Redesigning a minibinder against a GatB/Yqey domain protein

The binder covers a mostly helical surface near the C-terminus of a GatB/Yqey domain protein from the Microgenomates group, where hydrophobic side chains lie among charged ones. It also reaches an adjoining loop and an earlier helix. The binder has 77 residues, with two helices joined by a long loop.

Target: MIAKTLQTKIGEAMKAHDETRTSTLRLLLSAFNYEQINKQHDLTEEEELAVIRREAKKRKEAVEMYKGAGADDRATKEEAELAILQEYLPPEMGEEELAKIIDEAFTQRKSSRIC

Starting binder: SLEAQIADLRAMLAEMKQEVIDDAYRAVKRAEGIPTDGPDPGEGLSDNMLRRIVRRVSRLMEDLEAELIAQLRAAAQ

Here is the predicted structure of the unmutated complex.
């Protein structure tokens, strides 16, 4: 469970004087705790990943906003936070596996609609 | 008329396109262990993943549309 390792990771970031990582992981832990209260149970790994993806999406949107406004310093800060969150995400599905899934769905609907 | 048949085909293909997208969203979520029991098929997928799925489905549907329209035109000869 990612949430159980976050306290250790926060402590490591503090000892390394990595302020951005410390604050980012504290915010992530806070988001986990909030979600756990809402769901009234410990989060599954799938639910933890959903929280991380939501927090990462907020940073991606902020990067676009700041770059569009010419606020590059703030965009760089948001990108650093995003990179930290992405360390906890699995890589996205590769093109070969994705194509297989999509082509199967297409073929099945084609057979249903057009045969 | 041929024009009416093409219009009907395009309407059917537009519905099919959305069905394929929704099915693909659910199938990717199942493969990644993301819950599929909510009302929004795309919820839980990244913007990049949503875009990759729509892009490939759109290409498949465009190829199918061209094939089926060509068949309608040939049959009208």
């Amino acid at each position: 469970m990612i949430a159980k390792t976050l306290q250790t990771k926060i402590g490591e970031a503090m000892k390394a004087h990595d302020e951005t990582r410390t604050s980012t992981l504290r915010l992530l832990l806070s988001a986990f705790n909030y979600e756990q209260i809402n769901k009234q149970h410990d989060l599954t790994e799938e639910e933890e990943l959903a929280v991380i993806r939501r927090e990462a999406k907020k940073r991606k949107e902020a990067v676009e906003m700041y770059k569009g406004a010419g606020a590059d310093d703030r965009a760089t800060k948001e990108e650093a936070e995003l990179a930290i969150l992405q360390e906890y995400l699995p890589p996205e599905m590769g093109e070969e596996e994705l194509a297989k899934i999509i082509d199967e769905a297409f073929t099945q609907r084609k057979s249903s609609r057009i045969c | 008329s041929l024009e009416a048949q093409i219009a009907d085909l395009r309407a059917m293909l537009a519905e099919m396109k959305q069905e394929v997208i929704d099915d693909a969203y659910r199938a990717v979520k199942r493969a990644e262990g993301i819950p599929t029991d909510g009302p929004d098929p795309g919820e839980g997928l990244s913007d990049n993943m949503l875009r990759r799925i729509v892009r490939r489905v759109s290409r498949l549907m465009e190829d199918l549309e061209a094939e089926l329209i060509a068949q309608l035109r040939a049959a009208a000869q």

Nothing here is measured in a lab: every structure is predicted, and every effect is judged from the modelled interface. Each round alters the parent sequence, meaning the best design so far. Residues belong to the binder unless marked as the target's.

Round 1. E43L/L60Q changes a loop glutamate with no stable target contact and a helix 2 leucine resting on target F106. The pair is predicted to improve binding and enters the parent sequence. L43 lies against target E46 and E47, while Q60 keeps the F106 contact and hydrogen bonds to target D103. Removing a negative charge beside glutamates and adding a hydrogen bond could each help.

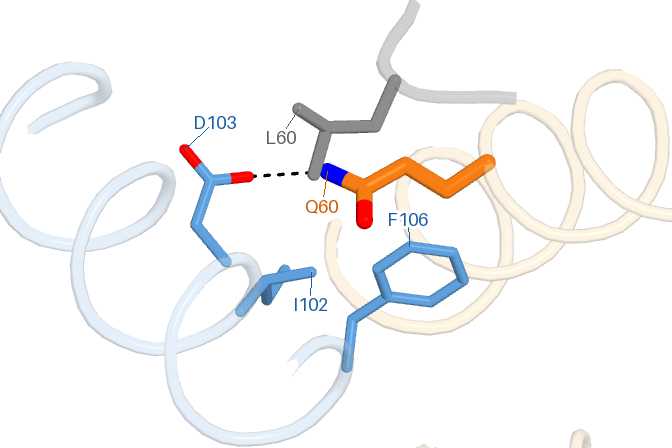
L60Q beside target I102, D103 and F106, with the old side chain gray, the new one orange and target residues blue. These views use one predicted model apiece and draw its polar contacts as dashes; the text counts only contacts that most of the models share.

Round 2. E32Q removes the charge from a helix 1 residue touching target P90. Computed binding is essentially unchanged, so E32 stays. Q32 hydrogen bonds to the backbone of target P91 and M93, but the salt bridge from K29 to target E46 disappears, perhaps offsetting this.

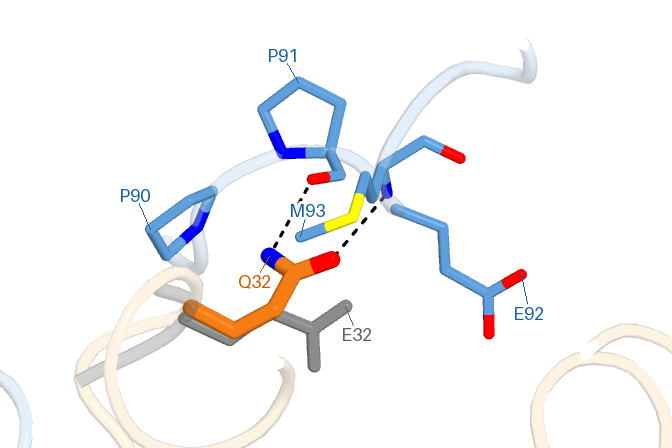
E32Q near target P90, P91, E92 and M93, with the old binder laid onto the new pose.

Round 3. V28F enlarges a helix 1 valine nestled against target M93 and I101. The result is a large predicted loss. F28 keeps M93 but loses I101, suggesting that the ring is too bulky to sit where valine does.

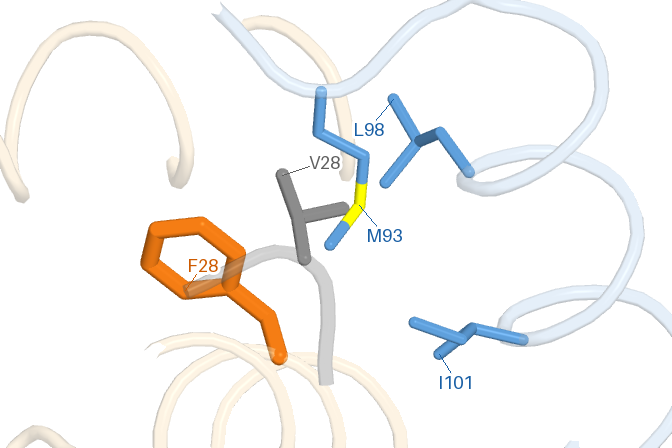
V28F with target M93, L98 and I101.

Round 4. M49W/R52V alters helix 2, where M49 touches target M93 and L98. R52 forms salt bridges with target E92 and E95, hydrogen bonds to the M93 backbone and leans on L98. The variant scores below the parent sequence. W49 only grazes the target, and V52 retains just the L98 contact. Losing arginine's polar network is a likely cause, though tryptophan may contribute.

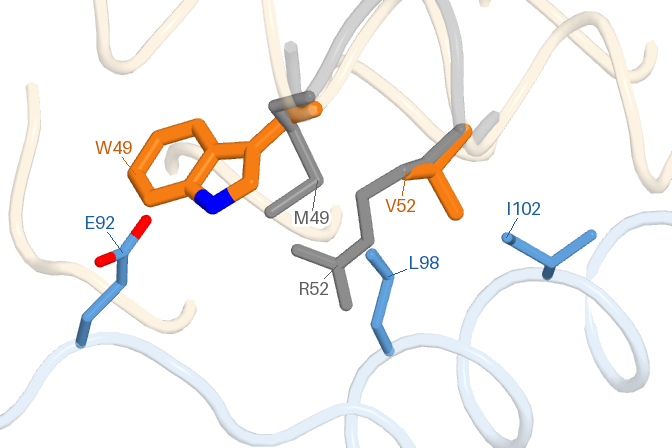
M49W/R52V near target E92, L98 and I102, with the old binder laid onto the new pose.

Round 5. M16Y/S46W replaces a helix 1 methionine lying against target F106, R109, K110 and R113, and a loop serine that touches target R53 and hydrogen bonds to target E92. Computed binding goes down sharply. Y16 keeps those neighbours and hydrogen bonds to the F106 backbone, while W46 bonds instead to the backbone of target E87 and L89. The binder shifts, possibly to accommodate the added bulk, but neither change can be singled out.

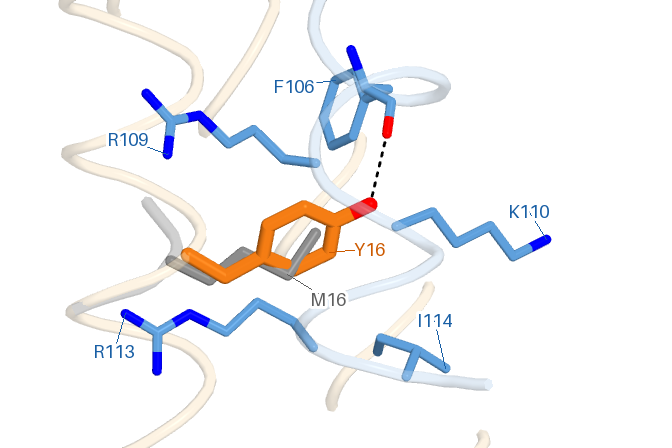
M16Y among target F106, R109, K110, R113 and I114, with the old binder laid onto the new pose.

Round 6. A27G removes a helix 1 methyl group from a residue that just brushes target I101. Predicted affinity holds level, and the parent sequence keeps alanine. Glycine is similarly peripheral, so little contact seems to be at stake.

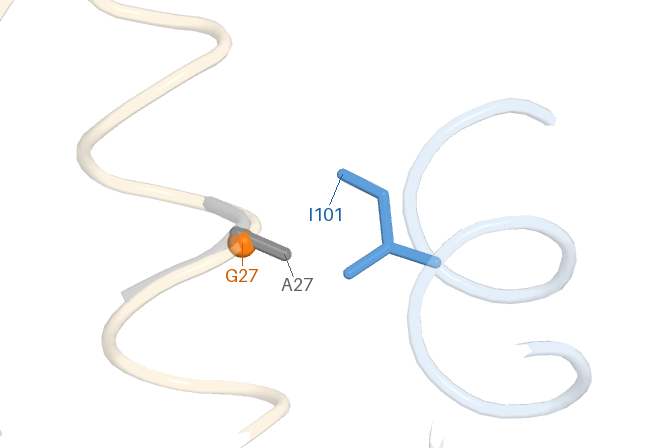
A27G beside target I101.

Round 7. R56I replaces a helix 2 arginine that pairs with target E95 and lies across target L98, A99 and I102. This is predicted to impair binding. Isoleucine keeps L98 and I102 but cannot form the salt bridge, suggesting that this position benefits from a polar group able to reach a nearby acid.

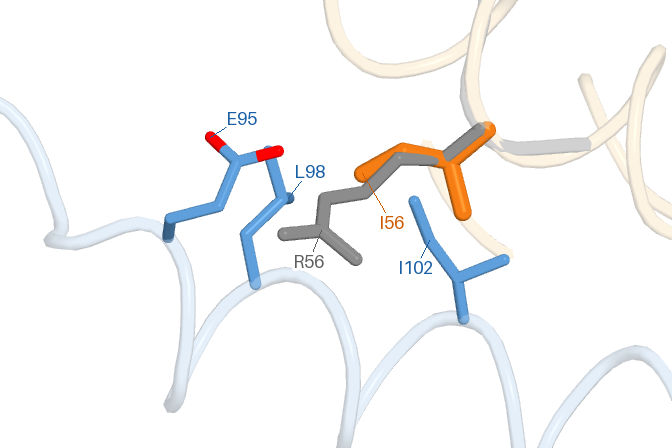
R56I near target E95, L98 and I102, with the old binder laid onto the new pose.

Round 8. G38S adds a side chain to a loop glycine in faint contact with target E46. It scores alongside the parent sequence and is not kept. S38 gains a backbone hydrogen bond to target E46, which may be worth little in competition with water.

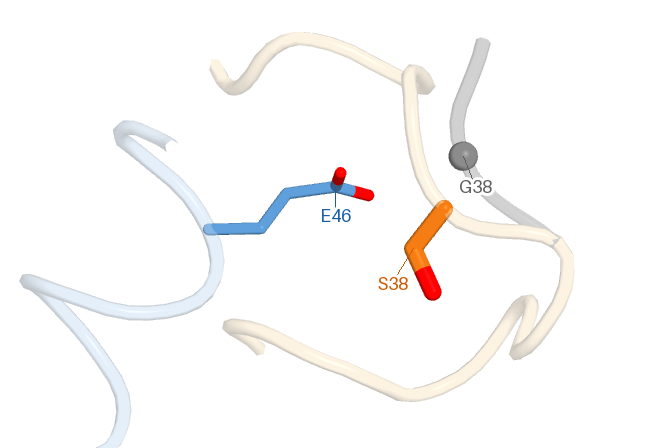
G38S beside target E46.

Round 9. R52K keeps the positive charge at the position that engages target E92, M93, E95 and L98. Predicted affinity is lower. Lysine holds E95 and L98 but loses E92 and the M93 backbone. Arginine's broad guanidinium group can reach several partners at once, which probably explains why charge alone falls short.

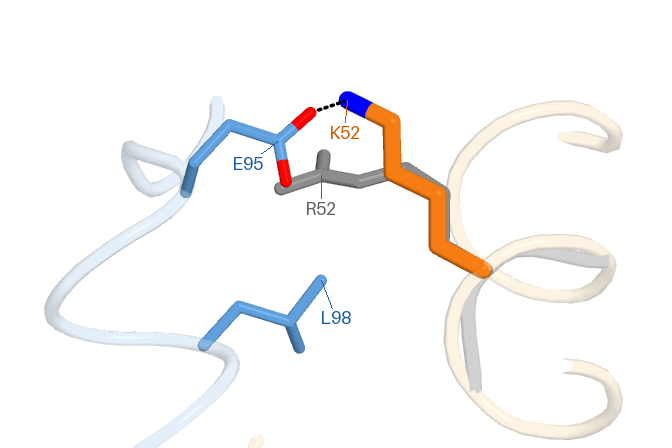
R52K near target E95 and L98, with the old binder laid onto the new pose.

Round 10. M49T/R56H changes the methionine on target M93 and L98, together with the arginine on target E95, L98, A99 and I102. Computed binding goes up, and both changes join the parent sequence. T49 hydrogen bonds to target E92, as N48 stops doing so. H56 stays against A99 and I102 and hydrogen bonds to target D103. Unlike isoleucine, histidine combines packing with a polar link, although the credit may belong to either change.

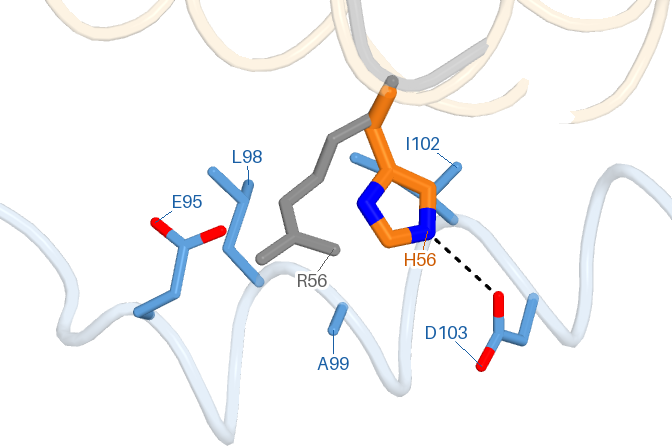
R56H with target E95, L98, A99, I102 and D103.

Round 11. L43E/Q60L restores the starting residues where L43 touches target E46 and Q60 engages target D103 and F106. The variant scores far below the parent sequence. E43 finds no lasting partner, and L60 keeps F106 without the D103 hydrogen bond. This supports round 1, again without separating the two positions.

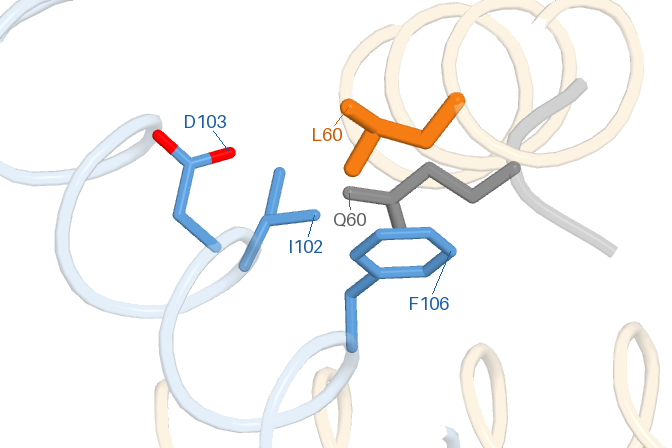
Q60L beside target I102, D103 and F106.

Round 12. G44A adds a methyl group to a loop glycine whose backbone hydrogen bonds to target R53. A large predicted loss follows. A44 has no persistent target contact, and I34 and P35 part from target L49 and E45. The loop may need a backbone shape that glycine adopts most easily.

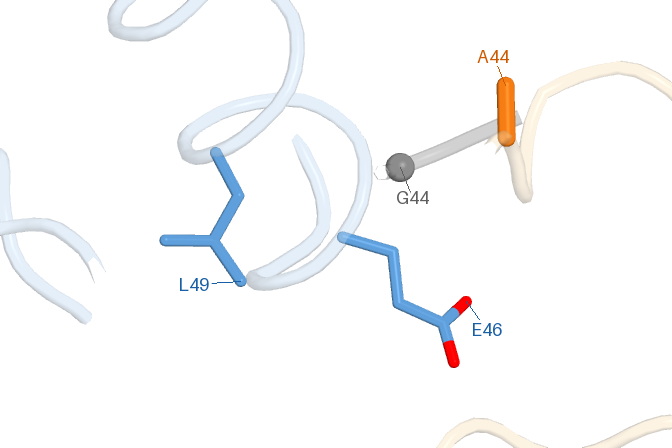
G44A near target E46 and L49.

Round 13. L43M/M61F changes the loop leucine on target E46 and a helix 2 methionine on target F106. Computed binding hardly moves, and neither change is kept. M43 touches target E46 and E47, and F61 takes over the F106 contact, which M16 loses. These look like roughly even hydrophobic exchanges, though opposing effects could cancel.

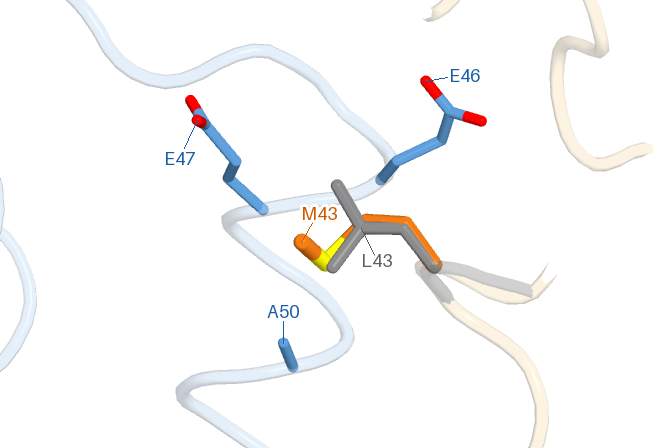
L43M with target E46, E47 and A50.

Round 14. L45W enlarges a loop leucine that only skims target R53. Predicted affinity is much lower. W45 makes no sustained contact, and I34 and P35 again come away from the target. So marginal a leucine contact hardly explains the drop; the ring may disturb the loop's own packing.

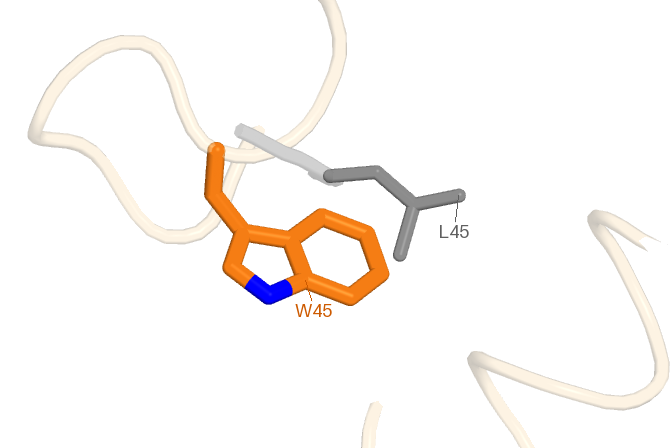
L45W, with the old binder laid onto the new pose and no target residue close enough to draw.

Round 15. L45D puts a small, charged side chain in place of that same leucine near target R53. It is predicted to impair binding severely. Aspartate forms no salt bridge, and the same loop contacts vanish. With both a larger and a charged replacement faring poorly, leucine probably helps to shape the loop.

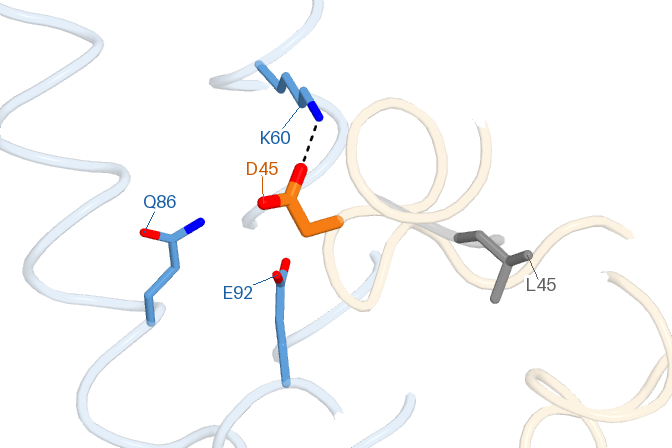
L45D near target K60, Q86 and E92, with the old binder laid onto the new pose.

Round 16. L43F/I53M changes the leucine on target E46 and a helix 2 isoleucine seated on target L98 and I102. Computed binding goes down steeply. F43 touches target A50 instead, while M53 keeps both of isoleucine's neighbours. A misplaced ring or the loss of isoleucine's compact, branched shape could be responsible.

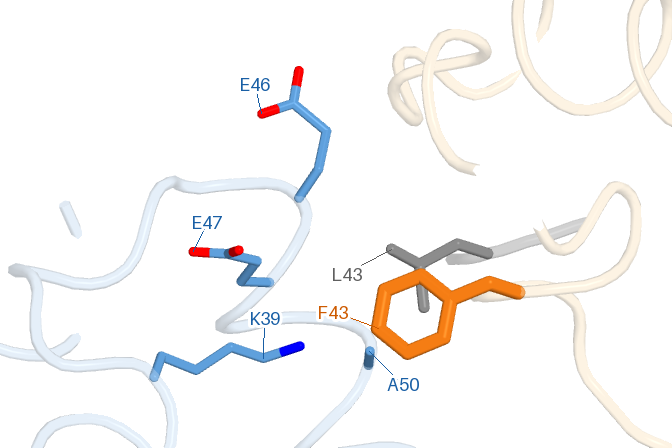
L43F with target K39, E46, E47 and A50.

Round 17. A27G again trims the alanine at the edge of target I101, now with T49 and H56 present. This time it brings a predicted gain and enters the parent sequence. G27 remains peripheral, but nearby A24 now meets target I102. The helix may settle closer, although that contact also appears in poorer variants, so the difference from round 6 is not fully explained.

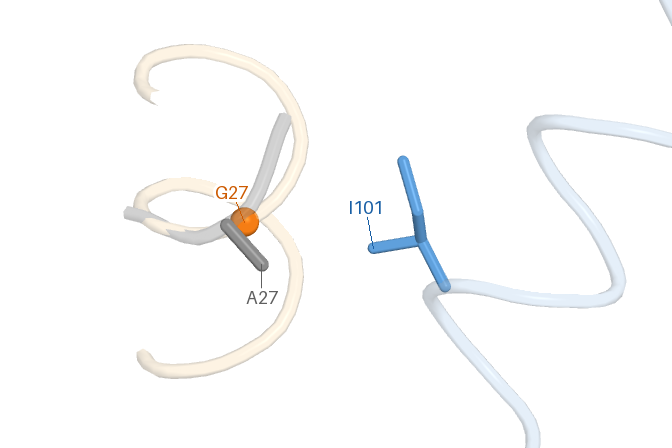
A27G next to target I101.

Round 18. L68I swaps isomers at a helix 2 position in glancing contact with target I114. Predicted affinity is about the same, so leucine stays. Isoleucine makes equally little contact, as might be expected at the rim of the interface.

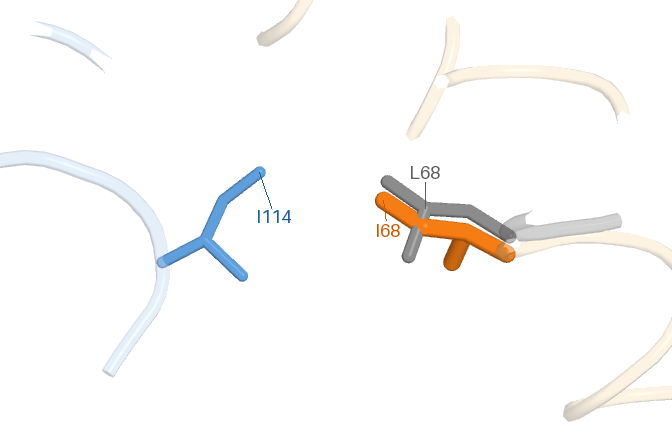
L68I beside target I114.

Round 19. V20P replaces a helix 1 valine set against target A105, F106 and R109. The change scores well below the parent sequence. P20 loses A105, M12 leaves target R113 and I114, and E15 loses its salt bridge to R113. Proline lacks the backbone hydrogen that a helix needs and probably distorts this stretch.

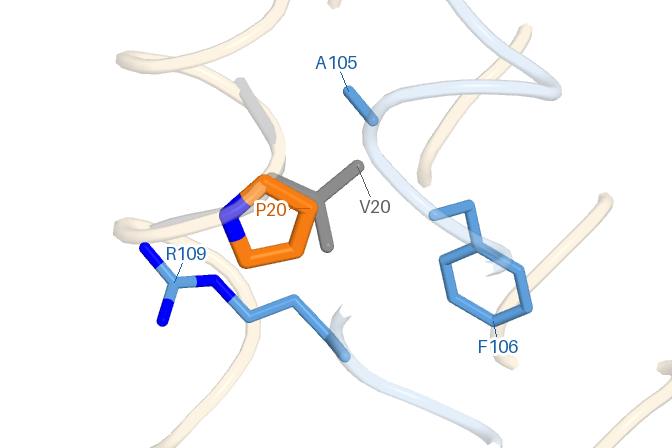
V20P with target A105, F106 and R109.

The best design comes from round 17 and carries A27G/E43L/M49T/R56H/L60Q. Its predicted binding is far better than that of the starting binder, and its interface is modelled with confidence.

Final binder: SLEAQIADLRAMLAEMKQEVIDDAYRGVKRAEGIPTDGPDPGLGLSDNTLRRIVRHVSRQMEDLEAELIAQLRAAAQ

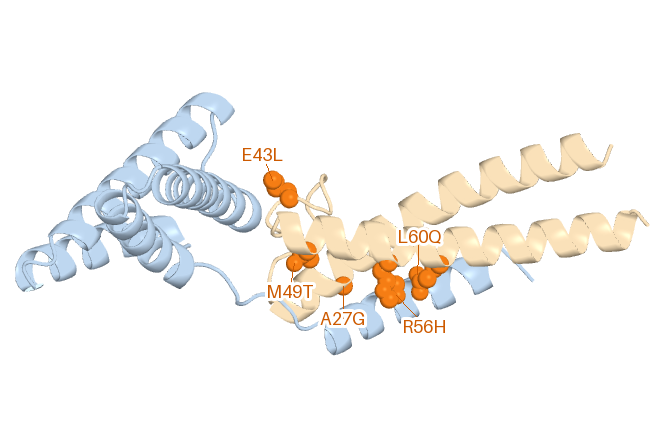
The final complex, with the target pale blue, the binder pale orange and side chains that differ from the start as orange spheres.

Against this target, the predictions favor a hydrophobic centre with well-placed polar partners around it. Binder M16, V20, V28, I53, M61 and L64 cover the strip formed by target M93, L98, I101, I102 and F106, with compact valines preferred at 20 and 28. Arginine is favored at 52, where it reaches target E92, E95 and the M93 backbone. Side chains that can both pack and hydrogen bond suit 56 and 60, beside target D103, and T49 adds a link to target E92, although these residues arrived in paired changes. Binder E15, E19 and D23 complement target R109 and R113 but were never varied.

In the binder's loop, the models favor leucine or methionine at 43, glycine at 44 and leucine at 45. Glycine at 27 helps only in the later background. They argue against a bulky ring at 28, proline at 20, lysine at 52, isoleucine at 56, and replacing a loop residue merely because it makes little contact with the target.